# Reshaping a nanobody against a DUF3783 protein

The starting design is a 115-residue nanobody directed at a DUF3783 domain-containing protein from Lachnospiraceae. Every structure and outcome here is a model's prediction, untested by experiment.

Target sequence: MGQTVLCFRLSKEKEQAVEIVCRKLGIRQRKVTGGEYNQKLGYLAGIAGFNKEPGASVKGALSGEMLVFSGIDSDGVDAFLAAYKQTGAAPIGLKAVLTPHNVFWSVEQLYQELMKEHVMFQKGF

Starting nanobody: EVQLVESGGGLVQAGESLRLSCAASGSLLNDAYIGWYRQPPGKQREGVAAINPDGKITYAESVKGRFAISKANAKNTVYLQMNSLRPEDTAVYYCKVKRNGVTYWGQGTQVTVSS

Modelled complex:
């Protein structure tokens, strides 16, 4: 399983920063489009055994940006974030690691979960 | 690549205790927000207990006085001691770490409390 970073609704500046870091570190970048937000994260990450879901995403619109790390351990994520910071681009607020459990979630499902975490975090969780 | 592994779940009777463990890999627990969450059947995931990087602990009101979160740095492990269990504590329990703004989840462990 290769190392991939999935990008969702990033500004041009942030997307370019991710591109620079991915090239430096040998990580594959996937720029996920709005029509793909109904797809399973495992499919988008290129994991064997996942098929493309039928239809285009009408209900998959995200209201914000997100970054997802696939096949990258915590040391690799730390290295990515350090290199990203050096580009000078603003931080990306919602970030998560793809797991054996959430590979089966759609983009919208993960985004909604991270939004819920953001609210819970503000309340101390 | 599994970086958080929960264990210790099971079937118990109301009033009994369980201790959940969450084993982390590498330096994942360093300077990290660490929490236990649960998802009851047919309900949304909810926070149970958390330790902030500065050591502040937060509990959900429904578990205060019954549950205790702790971290054993030497074992790279986070625990949830669950005492006086009730049927409404039935859920899949998840360990979560937030490190440098990145969320890491475990796969969960089932806790079932029968009356």
């Amino acid at each position: 399983m290769g190392q991939t970073v999935l990008c969702f609704r990033l500004s041009k500046e942030k997307e370019q920063a991710v591109e620079i870091v991915c090239r430096k570190l040998g990580i594959r970048q996937r720029k996920v489009t709005g029509g793909e937000y109904n797809q399973k994260l495992g499919y988008l990450a290129g994991i064997a055994g996942f098929n493309k879901e039928p239809g285009a995403s009408v209900k998959g619109a995200l209201s914000g940006e997100m970054l997802v790390f696939s096949g990258i351990d915590s040391d690799g994520v730390d290295a990515f974030l350090a290199a990203y910071k050096q580009t000078g681009a603003a931080p990306i607020g919602l970030k998560a690691v793809l797991t054996p459990h959430n590979v089966f979630w759609s983009v919208e499902q993960l985004y909604q979960e991270l939004m819920k975490e953001h609210v819970m975090f503000q309340k101390g969780f | 690549e599994v970086q958080l592994v929960e264990s210790g779940g099971g079937l118990v009777q109301a009033g009994e205790s369980l201790r959940l463990s969450c084993a982390a890999s590498g330096s994942l627990l360093n300077d990290a927000y660490i929490g236990w969450y649960r998802q009851p059947p047919g309900k949304q995931r909810e926070g149970v207990a958390a330790i902030n990087p500065d050591g502040k602990i937060t509990y959900a009101e429904s578990v205060k006085g019954r549950f205790a979160i702790s971290k054993a740095n030497a074992k790279n492990t986070v625990y949830l001691q669950m005492n006086s269990l009730r049927p409404e504590d039935t859920a899949v329990y998840y360990c979560k770490v937030k490190r440098n703004g990145v969320t890491y989840w475990g796969q969960g462990t089932q806790v079932t409390v029968s009356s």

Numbering runs sequentially along each chain, without an antibody scheme.

The binder's CDR3 lies along a target strand, with T103 pairing backbone to backbone with target K95 and V97. Beside it, binder V102 sits against target F69 and V77, while R99 and N100 engage target D78. Binder Y33, Y37 and T58 gather around the target's final stretch, M120 to F125, and framework W105 meets target E117.

Each trial makes substitutions in the template, the best nanobody so far, and is judged against it.

## Trial 1

L28R, T58G and Y104R are flagged as probably far looser than the template in predicted binding. The model cannot place the variant reliably. Glycine removes the CDR2 side chain that lay against target G124 and F125, and arginine replaces a CDR3 ring resting on target S74 and V97. Either could matter, while binder L28 only grazed the target.

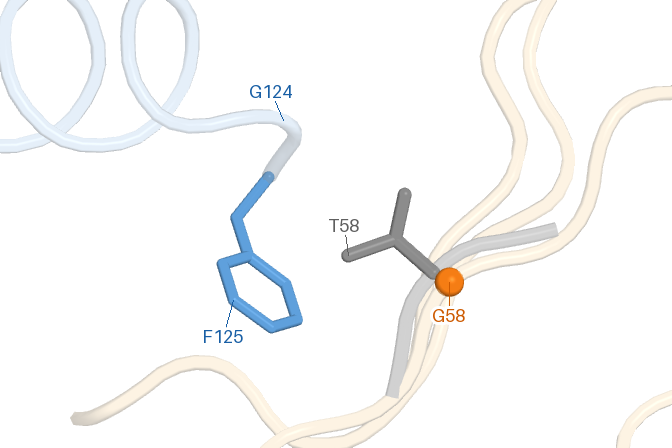
T58G near target G124 and F125, with the variant laid onto the earlier pose (old side chain gray, new orange, target residues blue). In every panel, a dashed line is a polar contact in that particular model; only those that persist from model to model count as bonds in the text.

## Trial 2

The Y59D, V102R, T103H variant is one to drop, with much weaker predicted binding. No dependable pose emerges. Arginine plausibly suits position 102 poorly, bringing a long, charged chain to the greasy patch around target F69 and V77. The changes at binder 103, on the paired strand, and at peripheral 59 may also contribute.

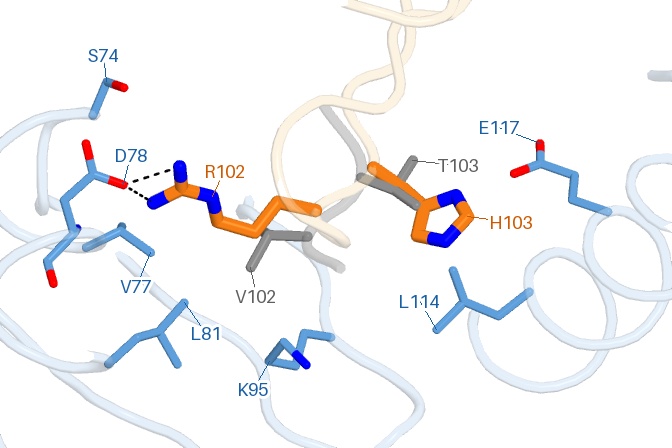
V102R and T103H with target V77, D78, K95 and E117.

## Trial 3

For Y59H, V102G and Y104L, the computed outcome is a far looser binder. Again the placement is uncertain. Glycine leaves nothing to fill the space beside target F69 and V77, and it makes CDR3 more flexible. That is a reasonable suspect, although the two tyrosines are lost at the same time.

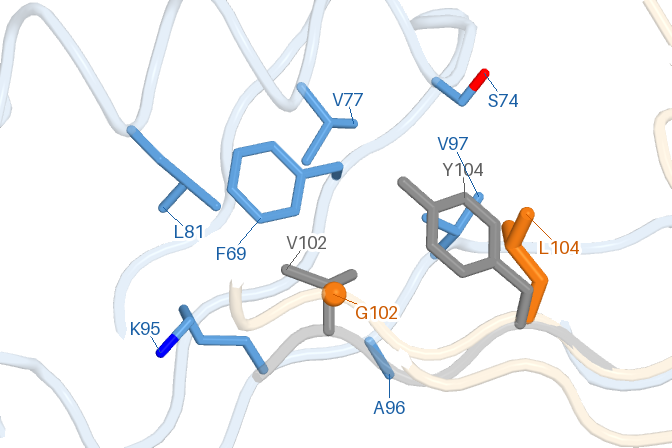
V102G and Y104L, laid onto the earlier pose, with target F69, S74, V77 and V97.

## Trial 4

Checked in silico, Y33S, K96Y and R99N look like a wash. In CDR1, serine keeps contact with target F121 but gives up G124 and F125, and asparagine loses the salt bridge to target D78. New contacts may compensate: binder Y96 reaches target F121, and binder N100 meets target L81.

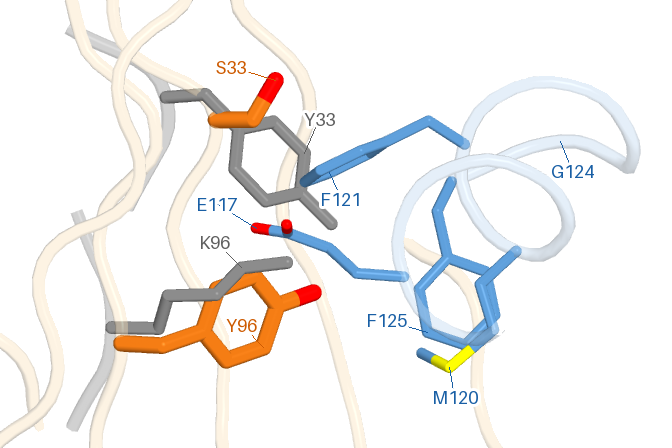
Y33S and K96Y with target E117, F121, G124 and F125.

## Trial 5

Built with Y33R, R99K and T103N, the next variant is predicted to be the stronger binder. Binder R33 covers target F121, G124 and F125 as tyrosine did, now hydrogen-bonding to the backbone of F121 and F125. Arginine's long stem and hydrogen-bond donors seem suited to exposed carbonyls beside aromatic rings.

Binder K99 preserves the salt bridge to target D78. Binder N103 keeps the strand pairing and trades target E117 for L114 and another bond to the K95 backbone. The credit cannot be divided, and all three enter the template.

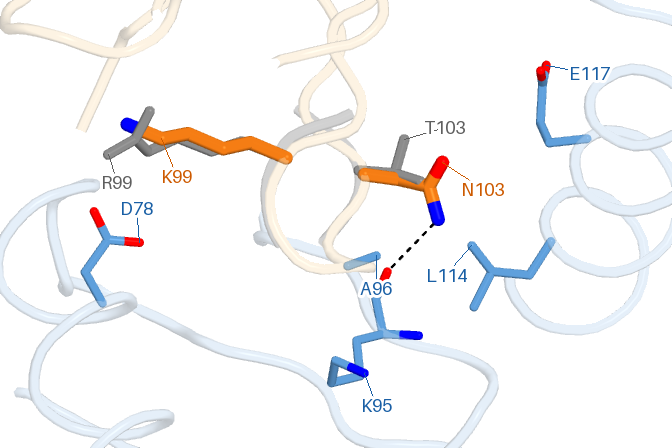
T103N and R99K with target D78, K95, L114 and E117.

## Trial 6

L28R, N100Q and Y104I register as probably indistinguishable from the template in predicted binding. Glutamine retains asparagine's hydrogen bond to target D78, isoleucine still touches target V97, and binder R28 finds no lasting partner. Position 104 apparently can do without a ring here. The template stays.

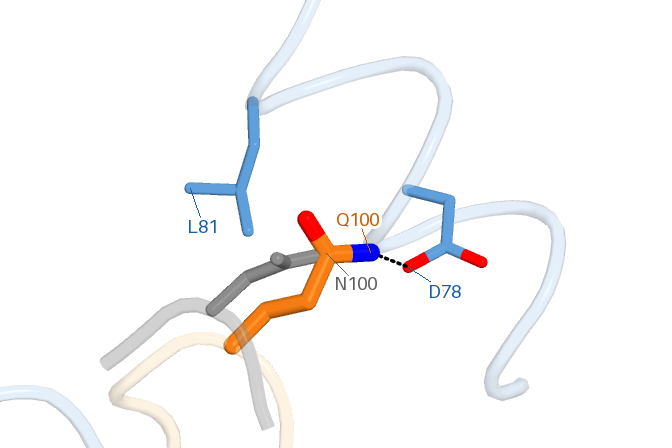
N100Q with target D78 and L81.

## Trial 7

The A50I, G101T variant brings no predicted gain or loss. Isoleucine leans on target F125 as alanine did, and threonine adds a hydrogen bond from CDR3 to target K95. Meanwhile, binder R33 and Y37 each lose a bond to the target backbone, which may cancel any benefit.

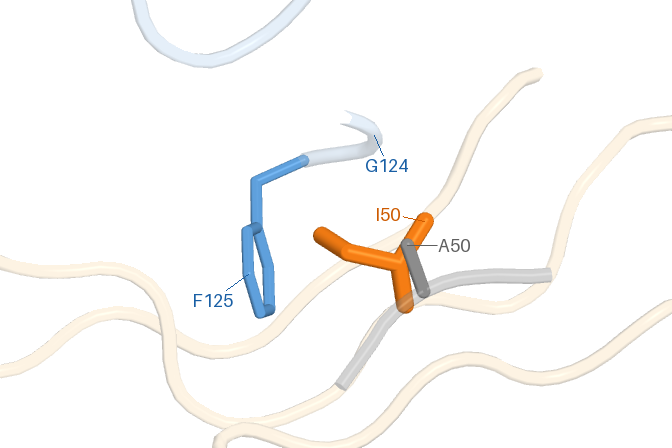
A50I with target G124 and F125.

## Trial 8

For L28R, A50S and Y59I, the computed outcome is a tighter binder. In CDR2, serine exchanges alanine's contact with target F125 for a hydrogen bond to the G124 backbone, which a small hydroxyl can reach with little crowding. This is the most direct explanation, since binder R28 has no persistent contact and I59 only brushes F125. However, the binder's N-terminal contacts also rearrange. All three substitutions are carried forward.

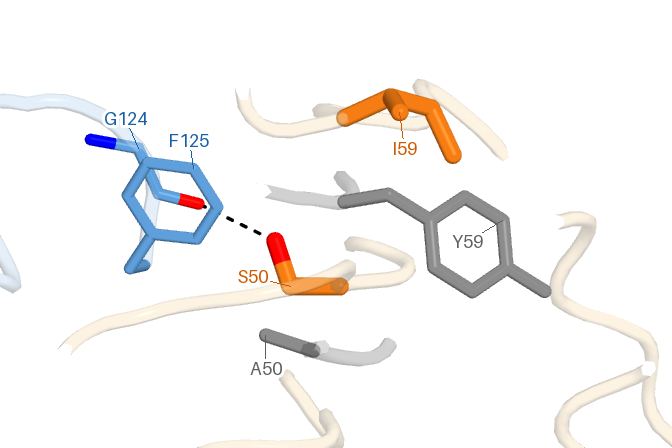
A50S and Y59I with target G124 and F125.

## Trial 9

In silico, R33Y with N100W looks like a large downgrade. Tryptophan abandons the hydrogen bond to target D78 and spreads over V77, L81 and the K95 to V97 strand. Tyrosine loses the bond to the target F121 backbone, and the nanobody settles differently. The bulky ring may force this move, so its extensive contacts need not mean a better fit.

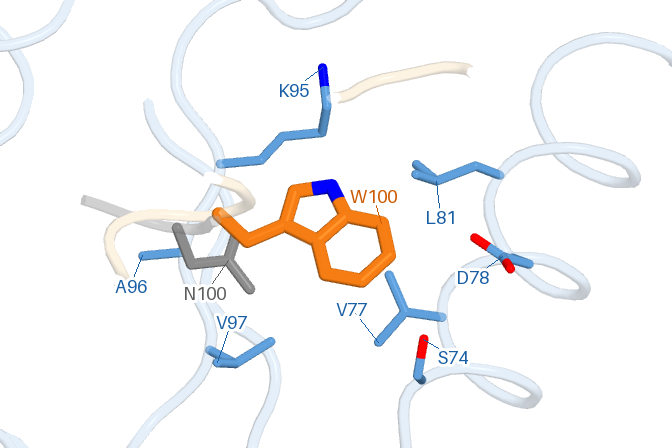
N100W with target V77, D78, L81 and V97, the old binder laid onto the new pose.

## Trial 10

With K98I and V102I built into CDR3, the variant is predicted to bind more strongly than the template. Binder I98 keeps the contact with target F121, offering the ring a wholly nonpolar partner. Binder I102 reaches target F69 and V77, which valine was no longer touching in the template, so the extra carbon probably fills this patch better. Binder R33 and S50 also regain contact with target F125. Both substitutions join the template, their separate effects unknown.

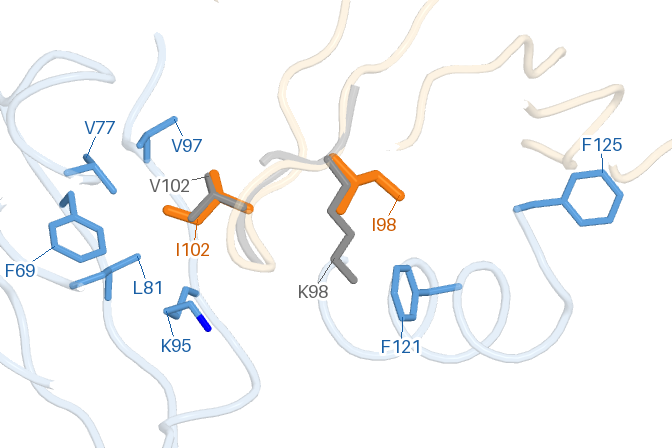
V102I and K98I with target F69, V77, V97 and F121.

## Trial 11

S50I, K96P and N103F are flagged as probably much looser in predicted binding. Isoleucine cannot make serine's bond to target G124. Binder N103 has by now come to hydrogen-bond with target E117, and phenylalanine cannot do that either, though it reaches target F121. Proline may also distort the strand entering CDR3, and binder I102 slips off target V77 and V97.

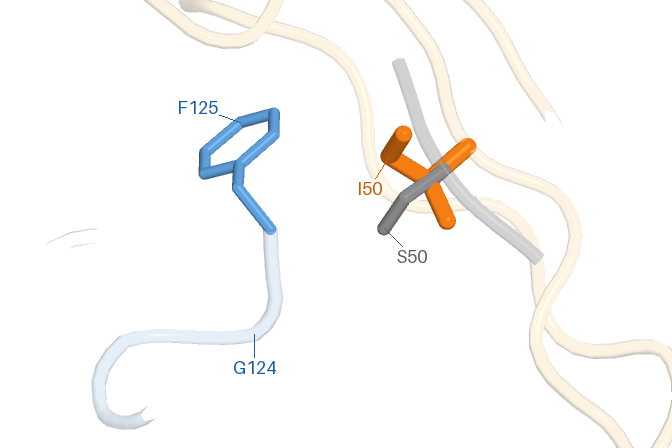
S50I with target G124 and F125.

## Trial 12

The N100G, I102P variant is set aside, as it is predicted to bind far worse. Glycine gives up the hold on target D78 and L81. Proline still occupies the patch at target F69 and V77, but it restricts the backbone and lacks an amide hydrogen. A reshaped CDR3 might explain why binder R33 also loses target F121 and F125.

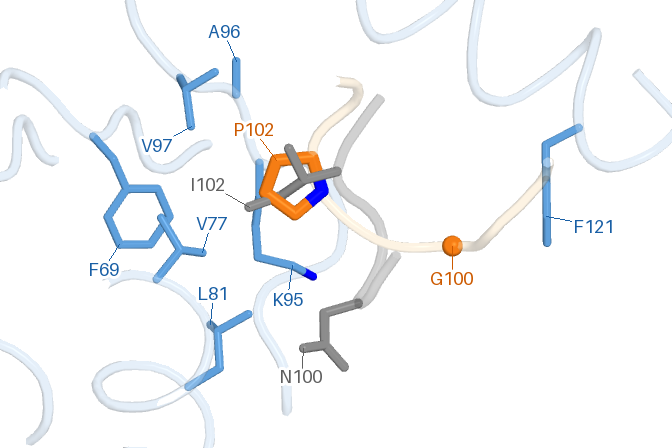
I102P and N100G with target F69, V77, L81 and K95.

## Trial 13

For R33Q, S50R and Y104T, the modelled outcome is much looser binding. The nanobody repositions, with binder Q33 and R50 both leaving the target's tail for E117, while T104 only skims target V97. New salt bridges form to target E113 and E117, but they apparently cannot replace the lost fit around M120 to F125.

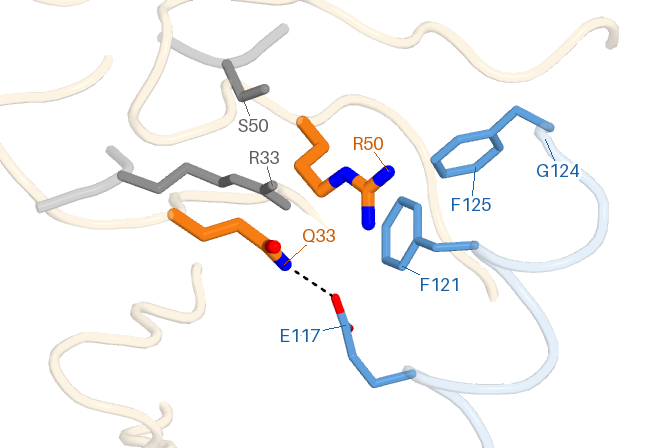
R33Q and S50R with target E117, F121, G124 and F125.

## Trial 14

Checked in silico, R33K, S50I and G101V look like a steep downgrade. Lysine keeps the charge and bonds to the target G124 backbone, but loses F121. Isoleucine again removes serine's hydrogen bond, and binder V101 makes only glancing contact. Isoleucine was tolerated at 50 in trial 7, so its bulk alone is an unlikely cause. Losing the R33 and S50 interactions together may be.

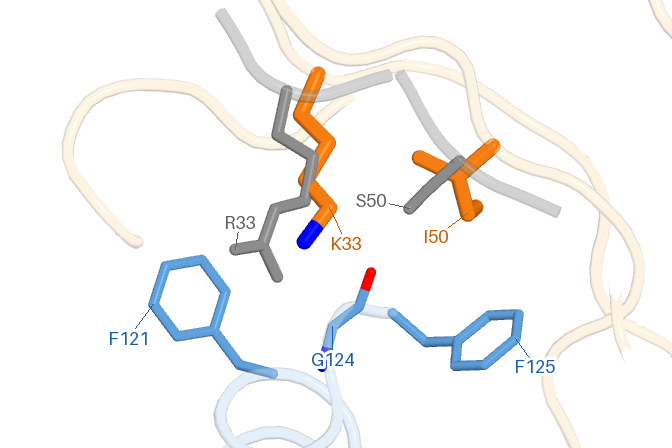
R33K and S50I with target F121, G124 and F125.

## Trial 15

Built with I98G and K99H, the variant is predicted to be neither stronger nor weaker. Glycine lets go of target F121, and histidine turns the salt bridge with target D78 into a hydrogen bond. Neither original interaction seems essential, which hints that I102 mattered more than I98 in trial 10. The template is unchanged.

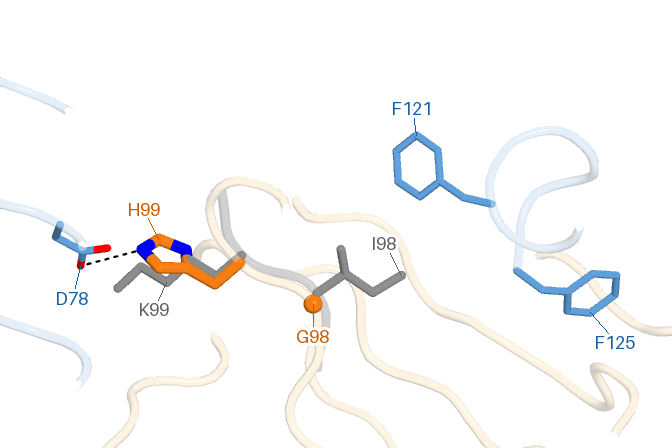
K99H and I98G with target D78 and F121.

## Trial 16

S50D, I59L and I98F are flagged as probably far looser in predicted binding. The model finds no trustworthy arrangement, so explanations are tentative. Aspartate would replace a hydrogen-bond donor with a negative charge beside the backbone of target G124, and phenylalanine might crowd target F121. Binder position 59 had little contact to lose.

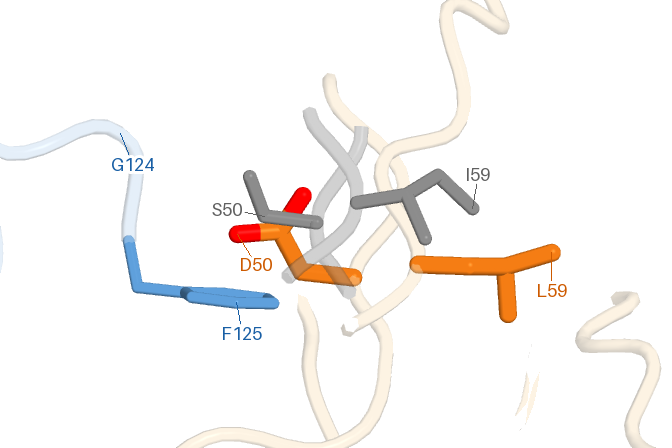
S50D and I59L with target G124 and F125.

## Trial 17

The R33Y, S50A, I102V variant is discarded for much weaker predicted binding, with no reliable pose. Each substitution restores a starting residue, together undoing part of every accepted step at the target's tail and the F69 patch. Yet these same residues supported a pose in the starting design, so their effect seems to depend on the rest of the binder.

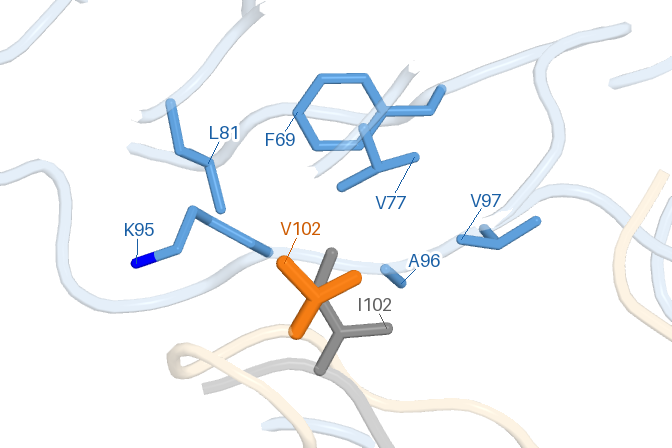
I102V with target F69, V77, K95 and V97.

## Trial 18

For R33N, S50D and N103S, the computed outcome is far looser binding. The short asparagine at 33 no longer holds the target, and aspartate touches target F125 without bonding to G124. Serine at 103 preserves the hydrogen bond to target E117, which points to the changes around the tail as the likelier cause.

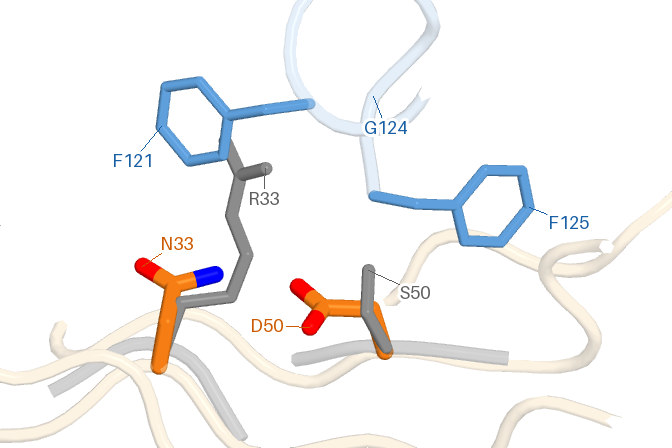
R33N and S50D with target F121, G124 and F125.

## Trial 19

In silico, R33I, S50A and N103T look like a major downgrade. Neither isoleucine nor alanine can hydrogen-bond through its side chain, and threonine loses target E117. The nanobody moves, clustering CDR1 and CDR2 around target F121. Without polar anchors, nonpolar contact alone may be unable to hold the earlier position.

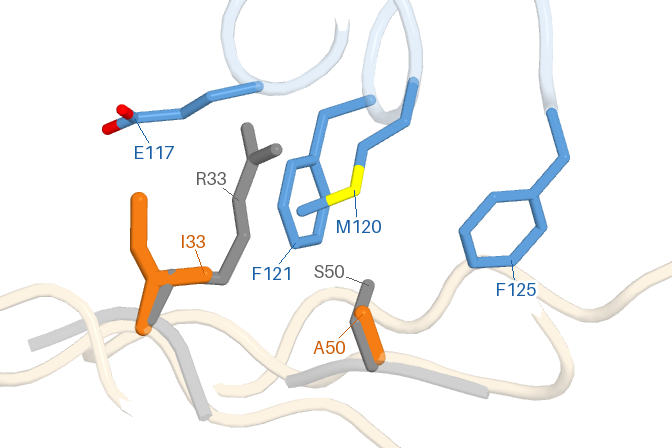
R33I and S50A with target E117, F121 and F125, the old binder laid onto the new pose.

## What the predictions favor

The best design is the template from trial 10, carrying L28R, Y33R, A50S, Y59I, K98I, R99K, V102I and T103N. It has a confidently modelled interface and is predicted to bind far better than the start.

Final nanobody: EVQLVESGGGLVQAGESLRLSCAASGSRLNDARIGWYRQPPGKQREGVASINPDGKITIAESVKGRFAISKANAKNTVYLQMNSLRPEDTAVYYCKVIKNGINYWGQGTQVTVSS

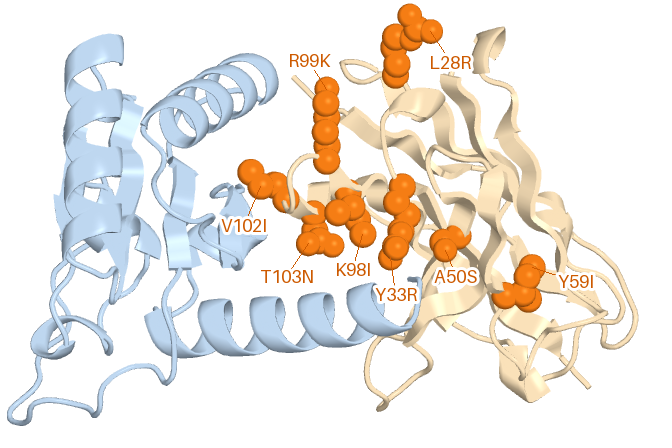
The final complex, with the target pale blue, the binder pale orange and side chains that differ from the start as orange spheres.

At the target's tail, the predictions favor side chains that bond to exposed backbone while lying against the rings. Binder R33 does this at target F121, and the small S50 at G124 and F125, supported by binder Y37 and T58. Once these two were installed, every variant replacing either fared much worse, though always alongside other substitutions.

At the patch around target F69, V77 and V97, they favor a branched hydrophobic residue at binder 102, with isoleucine in the best design, and a nonpolar surface at 104. Target D78 suits polar partners at binder 99 and 100, without strictly needing a salt bridge. Target E117 takes hydrogen bonds from binder N103 and W105. Binder 28 and 59 contribute little direct contact, and 98 appears forgiving of a smaller residue.

The choices to avoid, each seen only in combination, are arginine, glycine or proline at binder 102, tryptophan or glycine at 100, and a charge at 50. Extra contacts or salt bridges are not favored when they come with a move away from this pose.